A tryptophan set in a loop stands out in the largely helical site addressed here, on cellulose synthase subunit D from Pseudacidovorax. All structures and binding changes below are computed from predicted interfaces, and none is measured.

Target: MELGEGLPDSELKALFARLGRRVAQSMPLERCQTVAELEAAMNRAWADMRWGFVRLHEDEDRLWLQHHCQPLVASFGSVSLPWAQSFFEGVYEGWLEAQGSPAALAVSALVPDAVEPTVSPRIHLQLHRRADR

Starting minibinder: SFFNFDFLSEEEKEEIKELAFEIIELAFEIIFPLPSDDDDDDDDDDVEEKIKELKKLIKKFMKLYKKFPDNEVAKELYKVVKAFEQIVDYLRNN

Predicted starting complex, target first:
């Protein structure tokens, strides 16, 4: 049975994307020159919030982000995962835009593993061109 | 009848959604305040006023939620509202 024909889901996603950007505004990062510096700065902010940590992964032409949620935040996302994805998309887009990421790039979450009841959820995201989705 | 239950239910469904969104947004203002470039050292009274308003909104939400306990959208909003209440309460005690 579908939940409300998707209308509340789309509004909830939009809300959490906006809230994620607010987090980036409220916890701005210092200017970073390397991915290692960026990861460290992001993790200082996440540690202050107690919302887990992120691992950054750069390959040939893409930046990958893996967010490891703490148990409290994992309880948040276990039933409402789409809004959690939108929230983190907003946070990471906001932080990366402040570091100079061009508007043509966006952060999008990847489809999560459907079966993982006992492991803290990980949210996988990538920085990509908007048209490549 | 002009005043059937379906009409009242639809209006109340929109109200519960709007109230949930208001609660979530206020909770985020409490959890993630925007940075101040001012040396003002006391925002505690503002935070306490926001927490009082948050609790008031949650009370309204719970009254409406009790009318629709089997509605799946309301259940999802309830889980989110309760999660933010827990986060705010945690931050207040630490």
């Amino acid at each position: 049975m579908e939940l409300g024909e998707g209308l509340p889901d789309s509004e909830l996603k939009a809300l959490f994307a906006r809230l994620g950007r607010r987090v980036a505004q409220s916890m701005p990062l210092e200017r970073c020159q390397t991915v290692a510096e960026l990861e460290a700065a992001m993790n200082r902010a996440w540690a202050d919030m107690r919302w887990g940590f992120v691992r950054l992964h750069e390959d040939e032409d893409r930046l990958w982000l893996q967010h490891h949620c703490q148990p409290l935040v994992a309880s948040f996302g276990s039933v409402s995962l789409p809004w959690a994805q939108s929230f983190f998309e907003g946070v990471y887009e906001g932080w990366l835009e402040a570091q100079g990421s061009p508007a043509a790039l966006a952060v999008s979450a990847l489809v999560p593993d459907a079966v993982e009841p006992t492991v803290s959820p990980r949210i996988h995201l990538q920085l990509h061109r908007r048209a490549d989705r | 009848s002009f005043f059937n239950f379906d009409f009242l239910s639809e209006e109340e469904k929109e109200e519960i959604k709007e109230l949930a969104f208001e609660i979530i947004e206020l909770a985020f203002e409490i959890i993630f305040p925007l940075p101040s470039d001012d040396d003002d050292d006391d925002d505690d009274d503002d935070v306490e006023e926001k927490i009082k308003e948050l609790k008031k909104l949650i009370k309204k939400f719970m009254k409406l939620y009790k009318k629709f306990p089997d509605n799946e959208v309301a259940k999802e909003l309830y889980k989110v509202v309760k999660a933010f209440e827990q986060i705010v309460d945690y931050l207040r005690n630490n």

That tryptophan, target Trp51, meets Phe32 in the loop after the binder's first helix. The helix itself lays Phe21, Ile24 and Phe28 along a hydrophobic stretch of the target, while the binder's third helix covers target Phe76. Each candidate is built on the incumbent, the best design so far, and compared with it.

## Candidate 1: E29D

Binder Glu29, in the first helix, only grazes target Arg22. In the E29D variant, the predicted hold on the target is essentially unchanged. The shorter Asp29 forms a salt bridge with Arg22, but binder Lys17 loses its packing on target Glu11, which may offset any gain. The starting design remains the incumbent.

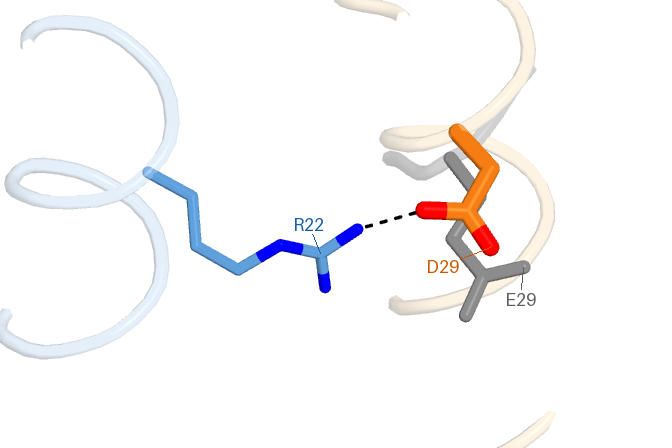
E29D beside target Arg22, with the old side chain gray, the new one orange and target residues blue. Only one of the repeated predictions is pictured each time, with dashes for its possible hydrogen bonds; a bond that most other predictions lack is treated as absent in the text.

## Candidate 2: K17Y/P35L/K79S

Binder Lys17 forms a salt bridge with target Glu11, loop residue Pro35 rests on target Ser26, and Lys79 has no stable partner. Per the model, K17Y/P35L/K79S probably impairs recognition of the target. No reliable pose emerges, so new contacts cannot be described. Losing a charge pair or a loop-stiffening proline could each contribute, and the set is dropped.

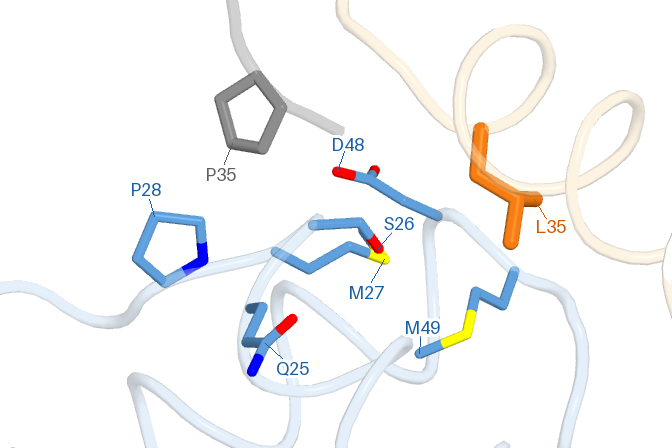
P35L, with the variant laid onto the earlier design's pose, near target Gln25, Ser26, Met27, Pro28, Asp48 and Met49.

## Candidate 3: E29D/I87M

The Glu29 substitution returns alongside one at binder Ile87, which lies against target Phe76 from the third helix. Following E29D/I87M, the complex shows improved predicted binding. Asp29 again pairs with target Arg22, and Met87 reaches target Trp51 and Val73 as well as Phe76. Since E29D alone was neutral, the longer, flexible methionine probably makes the difference, though it is never tested alone. Both substitutions are carried forward.

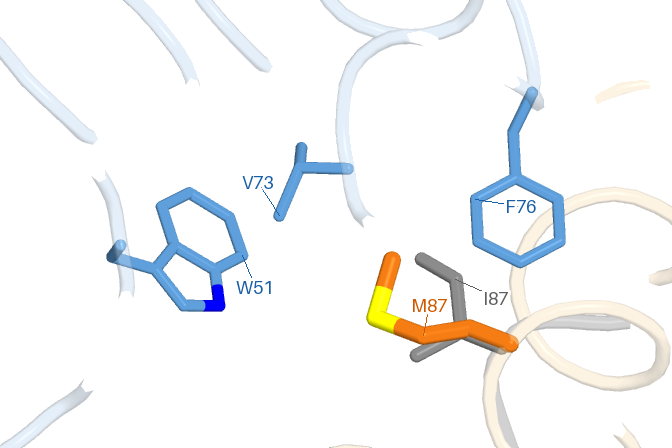
I87M with target Trp51, Val73 and Phe76, the old binder laid onto the new pose.

## Candidate 4: L91Q

Binder Leu91, near the end of the third helix, makes no lasting target contact. With L91Q, predicted binding comes out about equal to the incumbent's. Gln91 hydrogen-bonds to target Arg50, but such a peripheral bond may do little more than replace bonds to water. The incumbent stays.

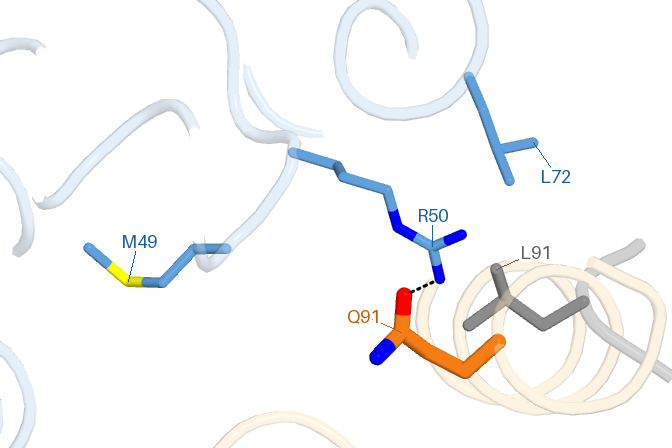
L91Q near target Met49, Arg50 and Leu72.

## Candidate 5: I31F/L77F

Binder Ile31, in the first helix, brushes target Trp51, while Leu77 in the third has no consistent partner. In the I31F/L77F variant, the modelled hold on the target is weaker. Phe77 gains contact with target Pro8 and Leu12, whereas Phe31 finds none. The larger rings may crowd the binder's own helices, but the contacts do not settle this. Neither is kept.

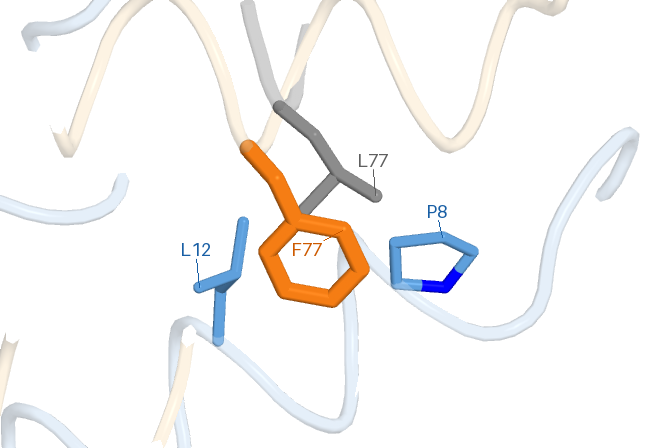
L77F beside target Pro8 and Leu12.

## Candidate 6: Y90E

Binder Tyr90, in the third helix, leans on target Leu72. Per the model, Y90E probably leaves recognition of the target intact. Glu90 scarcely reaches Leu72, suggesting that the ring's packing there contributes little. The incumbent keeps its tyrosine.

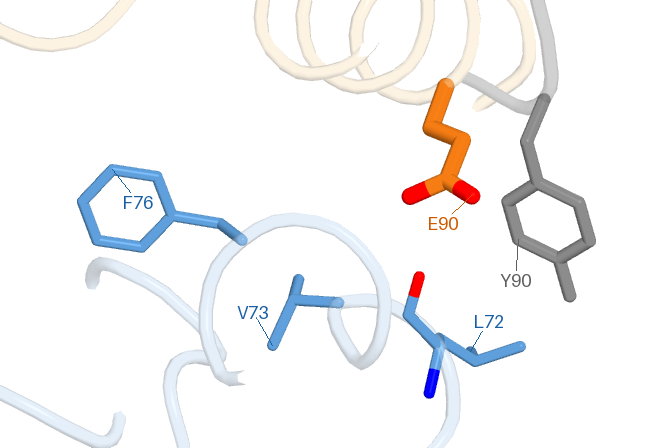
Y90E near target Leu72, Val73 and Phe76.

## Candidate 7: F32Y/N71S/E72D

Binder Phe32 sits against target Met49 and Trp51; Asn71 and Glu72, at the approach to the third helix, have no regular partners. Following F32Y/N71S/E72D, the complex shows impaired predicted binding. Tyr32 keeps the old contacts, adds target Val23 and hydrogen-bonds to Trp51, while binder Tyr90 leaves target Leu72. Burying a hydroxyl may be costly, or Ser71 and Asp72, still without partners, may unsettle the start of the helix. The set is discarded.

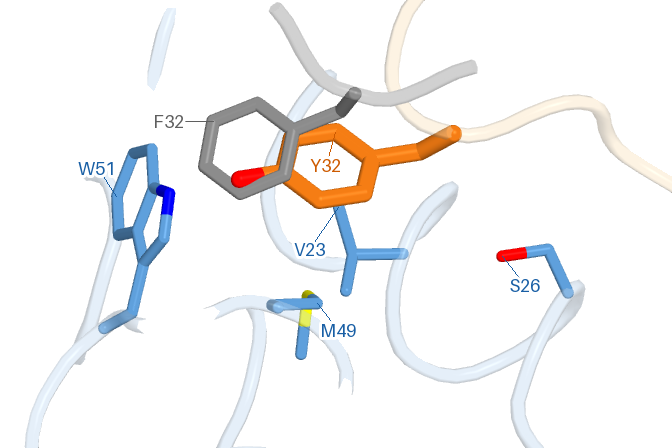
F32Y among target Val23, Ser26, Met49 and Trp51.

## Candidate 8: F32I/V80I

Here Phe32, on target Met49 and Trp51, is replaced together with third-helix Val80, which touches target Phe16 and Trp83. With F32I/V80I, computed binding is about level with the incumbent's. The pose shifts: Ile32 meets target Val23, Met49, Trp51 and Phe87, Ile80 meets Leu12 and Trp83, and binder Phe28 gains Trp51. This repacking may compensate for the missing ring. The incumbent is unchanged.

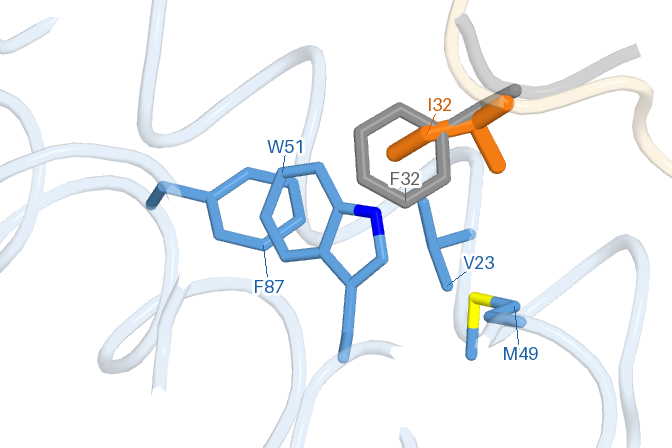
F32I among target Val23, Met49, Trp51 and Phe87.

## Candidate 9: V73S/F84L/L91Q

In the binder's third helix, Val73 touches target Pro8, Phe84 touches target Phe16, and Leu91 is unengaged. In the V73S/F84L/L91Q variant, the predicted hold on the target is stronger. Ser73 lies against target Leu7, while Leu84 and Gln91 only skim Phe76 and Met49, respectively. Binder Phe28 now reaches target Phe16, and binder Phe32 reaches target Phe87. Smaller side chains may let the first helix seat more closely, though no single substitution can be credited. All three pass to the new incumbent.

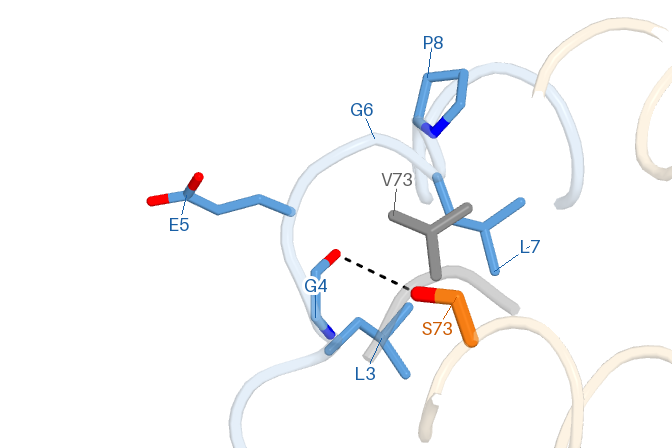
V73S beside the target segment from Leu3 to Pro8.

## Candidate 10: E76I

Binder Glu76, in the third helix, makes only glancing contact with target Trp83. Per the model, E76I probably enhances recognition of the target by a large margin. Ile76 packs against target Leu7 and Val79, nonpolar neighbors that should suit it far better than a carboxylate. Binder Phe21, Phe28 and Leu34 also gain target Pro8, Trp51 and Gln25, respectively, although some other contacts lapse. E76I joins the incumbent.

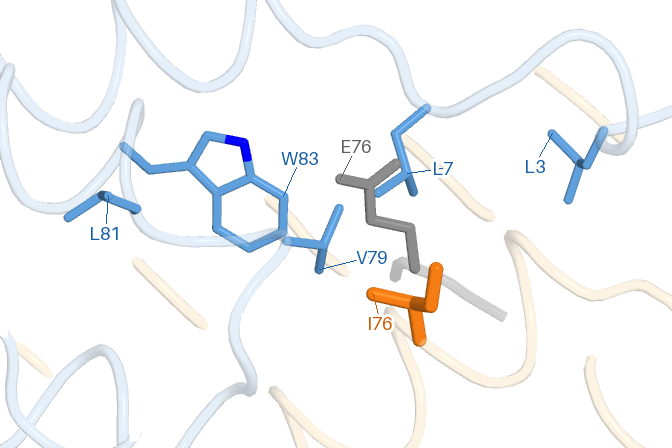
E76I among target Leu3, Leu7, Val79, Leu81 and Trp83.

## Candidate 11: E25A

Binder Glu25, in the first helix, forms a salt bridge with target Arg18. Following E25A, the complex shows severely impaired predicted binding. Ala25 cannot pair with the arginine and hardly reaches target Leu15 and Leu19, while binder Ile76 slips off target Leu7. The salt bridge may help hold the whole interface in register. Glu25 is retained.

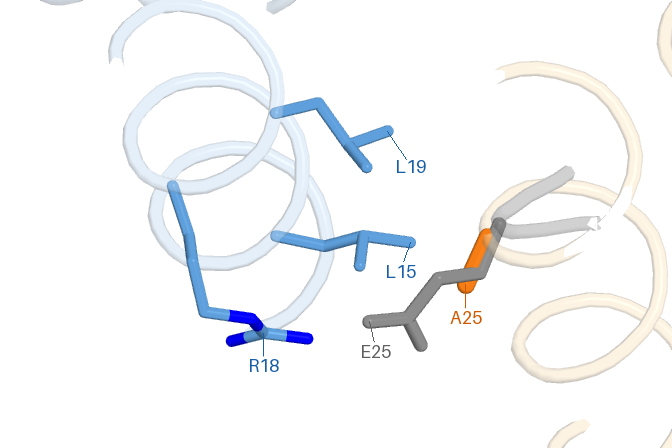
E25A near target Leu15, Arg18 and Leu19.

## Candidate 12: P35A/K55E/E72P

Binder Pro35 rests on target Ser26, while Lys55 in the second helix and Glu72 in the third lack stable partners. With P35A/K55E/E72P, predicted binding comes out far weaker than for the incumbent. Ala35 keeps only marginal contact with Ser26, and the other new residues find none. The pose moves, separating binder Phe21, Phe28 and Phe32 from target Pro8, Trp51 and Met27, respectively. Removing one proline and adding another could each alter the backbone. The set is dropped.

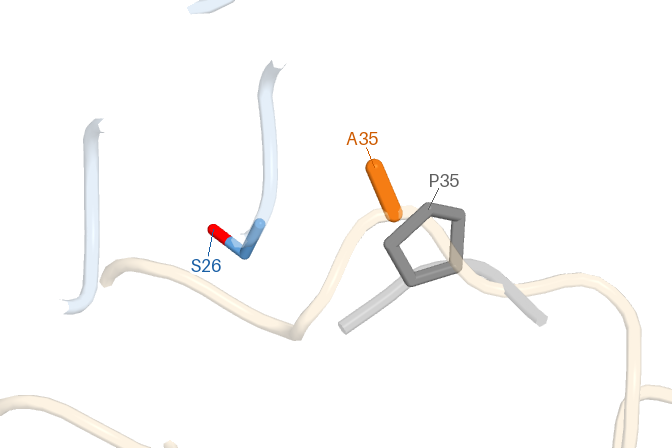
P35A beside target Ser26, the old binder laid onto the new pose.

## Candidate 13: F7E/F32I

Binder Phe7, in the N-terminal loop, does not engage the target, whereas Phe32 now spans target Val23, Met27, Met49 and Trp51. In the F7E/F32I variant, the modelled hold on the target is much weaker. Glu7 has no partner, and Ile32 retains only Val23 and Trp51. The pose shifts, and binder Lys17 and Phe21 lose target Pro8. An underfilled pocket is a plausible cause, though Phe7 could also support the binder's fold. Neither substitution is adopted.

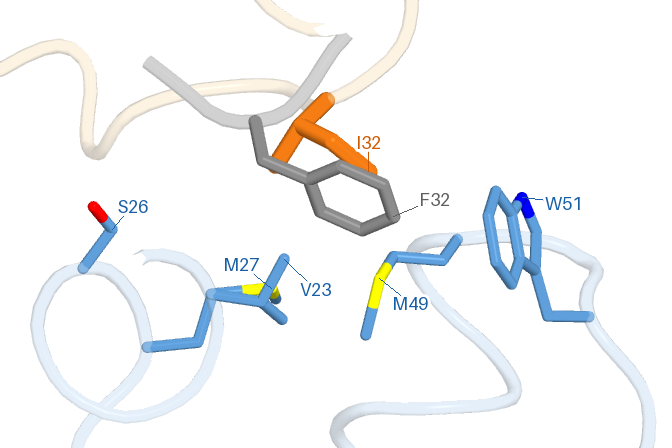
F32I near target Val23, Ser26, Met27, Met49 and Trp51.

## Candidate 14: D40N

Binder Asp40 lies in a long acidic loop with no persistent target contact. Per the model, D40N probably leaves recognition of the target as it was. Asn40 is equally unengaged, so this charge appears dispensable. The incumbent stands.

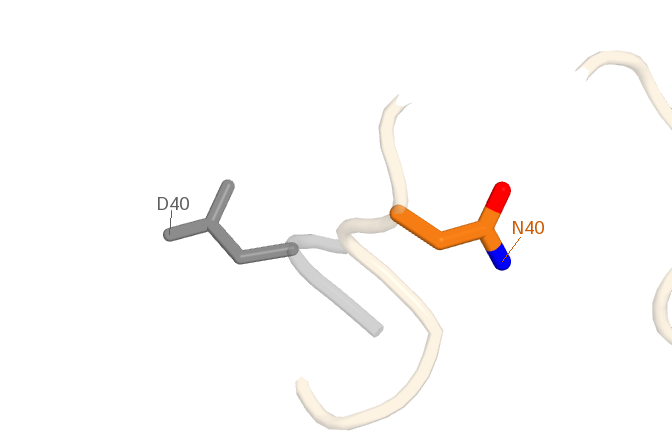
D40N, with no target residue close enough to be drawn.

## Candidate 15: F32I

Binder Phe32, lodged among target Val23, Met27, Met49 and Trp51, is now replaced alone. Following F32I, the complex shows sharply impaired predicted binding. Ile32 misses Met27, binder Lys17 and Phe21 again leave target Pro8, and binder Leu34 leaves target Gln25. This substitution could therefore account for candidate 13. Its tolerance in candidate 8 may reflect the accompanying V80I or the earlier pose, in which the ring was less extensively engaged. Phe32 stays.

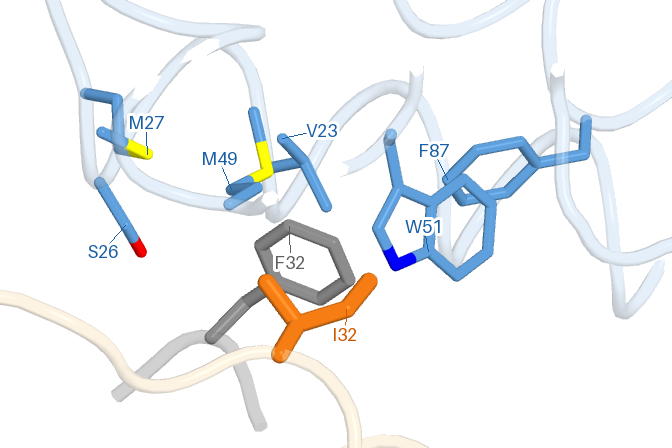
F32I surrounded by target Val23, Ser26, Met27, Met49, Trp51 and Phe87.

## Candidate 16: P35A

Binder Pro35, the loop residue on target Ser26, is likewise replaced alone. With P35A, computed binding falls far below the incumbent's. Ala35 has no dependable contact, binder Lys17 and Phe21 lose target Pro8, and binder Phe28 loses target Trp51. Proline probably both supplies packing and restrains the loop, which would also fit candidates 2 and 12. It is retained.

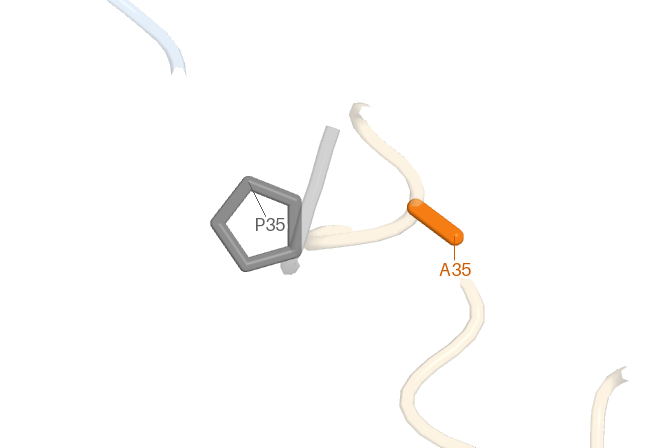
P35A, with the old binder laid onto the new pose and no target residue close enough to be drawn.

## What the predictions favor

The best design overall is candidate 10, which carries E29D/V73S/E76I/F84L/I87M/L91Q. It has a confidently modelled interface and is predicted to bind far better than the starting design.

Final design: SFFNFDFLSEEEKEEIKELAFEIIELAFDIIFPLPSDDDDDDDDDDVEEKIKELKKLIKKFMKLYKKFPDNESAKILYKVVKALEQMVDYQRNN

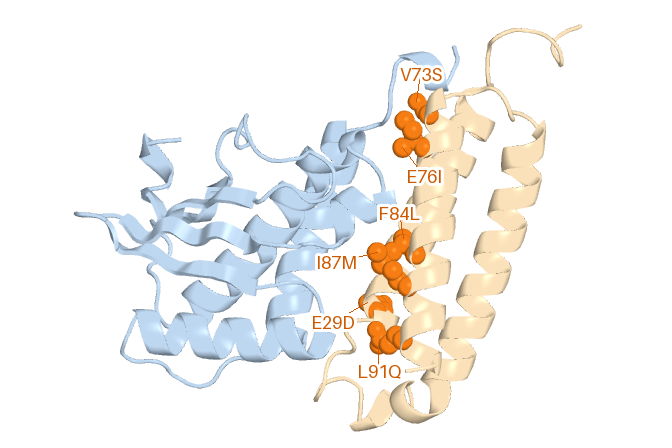
The final complex, with the target pale blue, the binder pale orange and side chains that differ from the start shown as orange spheres.

The predictions favor a hydrophobic face on the binder's first helix, with Phe21, Ile24 and Phe28 covering target Leu12, Leu15, Phe16 and Leu19, although these binder positions were never varied. Charge pairs flank that face. An acid at binder position 25, opposite target Arg18, matters greatly, while the Asp29 bridge to target Arg22 adds little alone. The following loop does best with phenylalanine at 32, between target Trp51 and the neighboring methionines, and proline at 35, against target Ser26.

On the third helix, the model favors a nonpolar side chain such as isoleucine at 76, facing target Leu7 and Val79. Ser73, Leu84 and Met87 are supported only in combinations, and Met87 has no steady contact in the final interface. Binder positions 40, 90 and 91 tolerate the substitutions tried. The changes to avoid are an acid at 76, alanine at 25 or 35, isoleucine at 32 in the final pose, and added aromatic bulk at 31 and 77 together.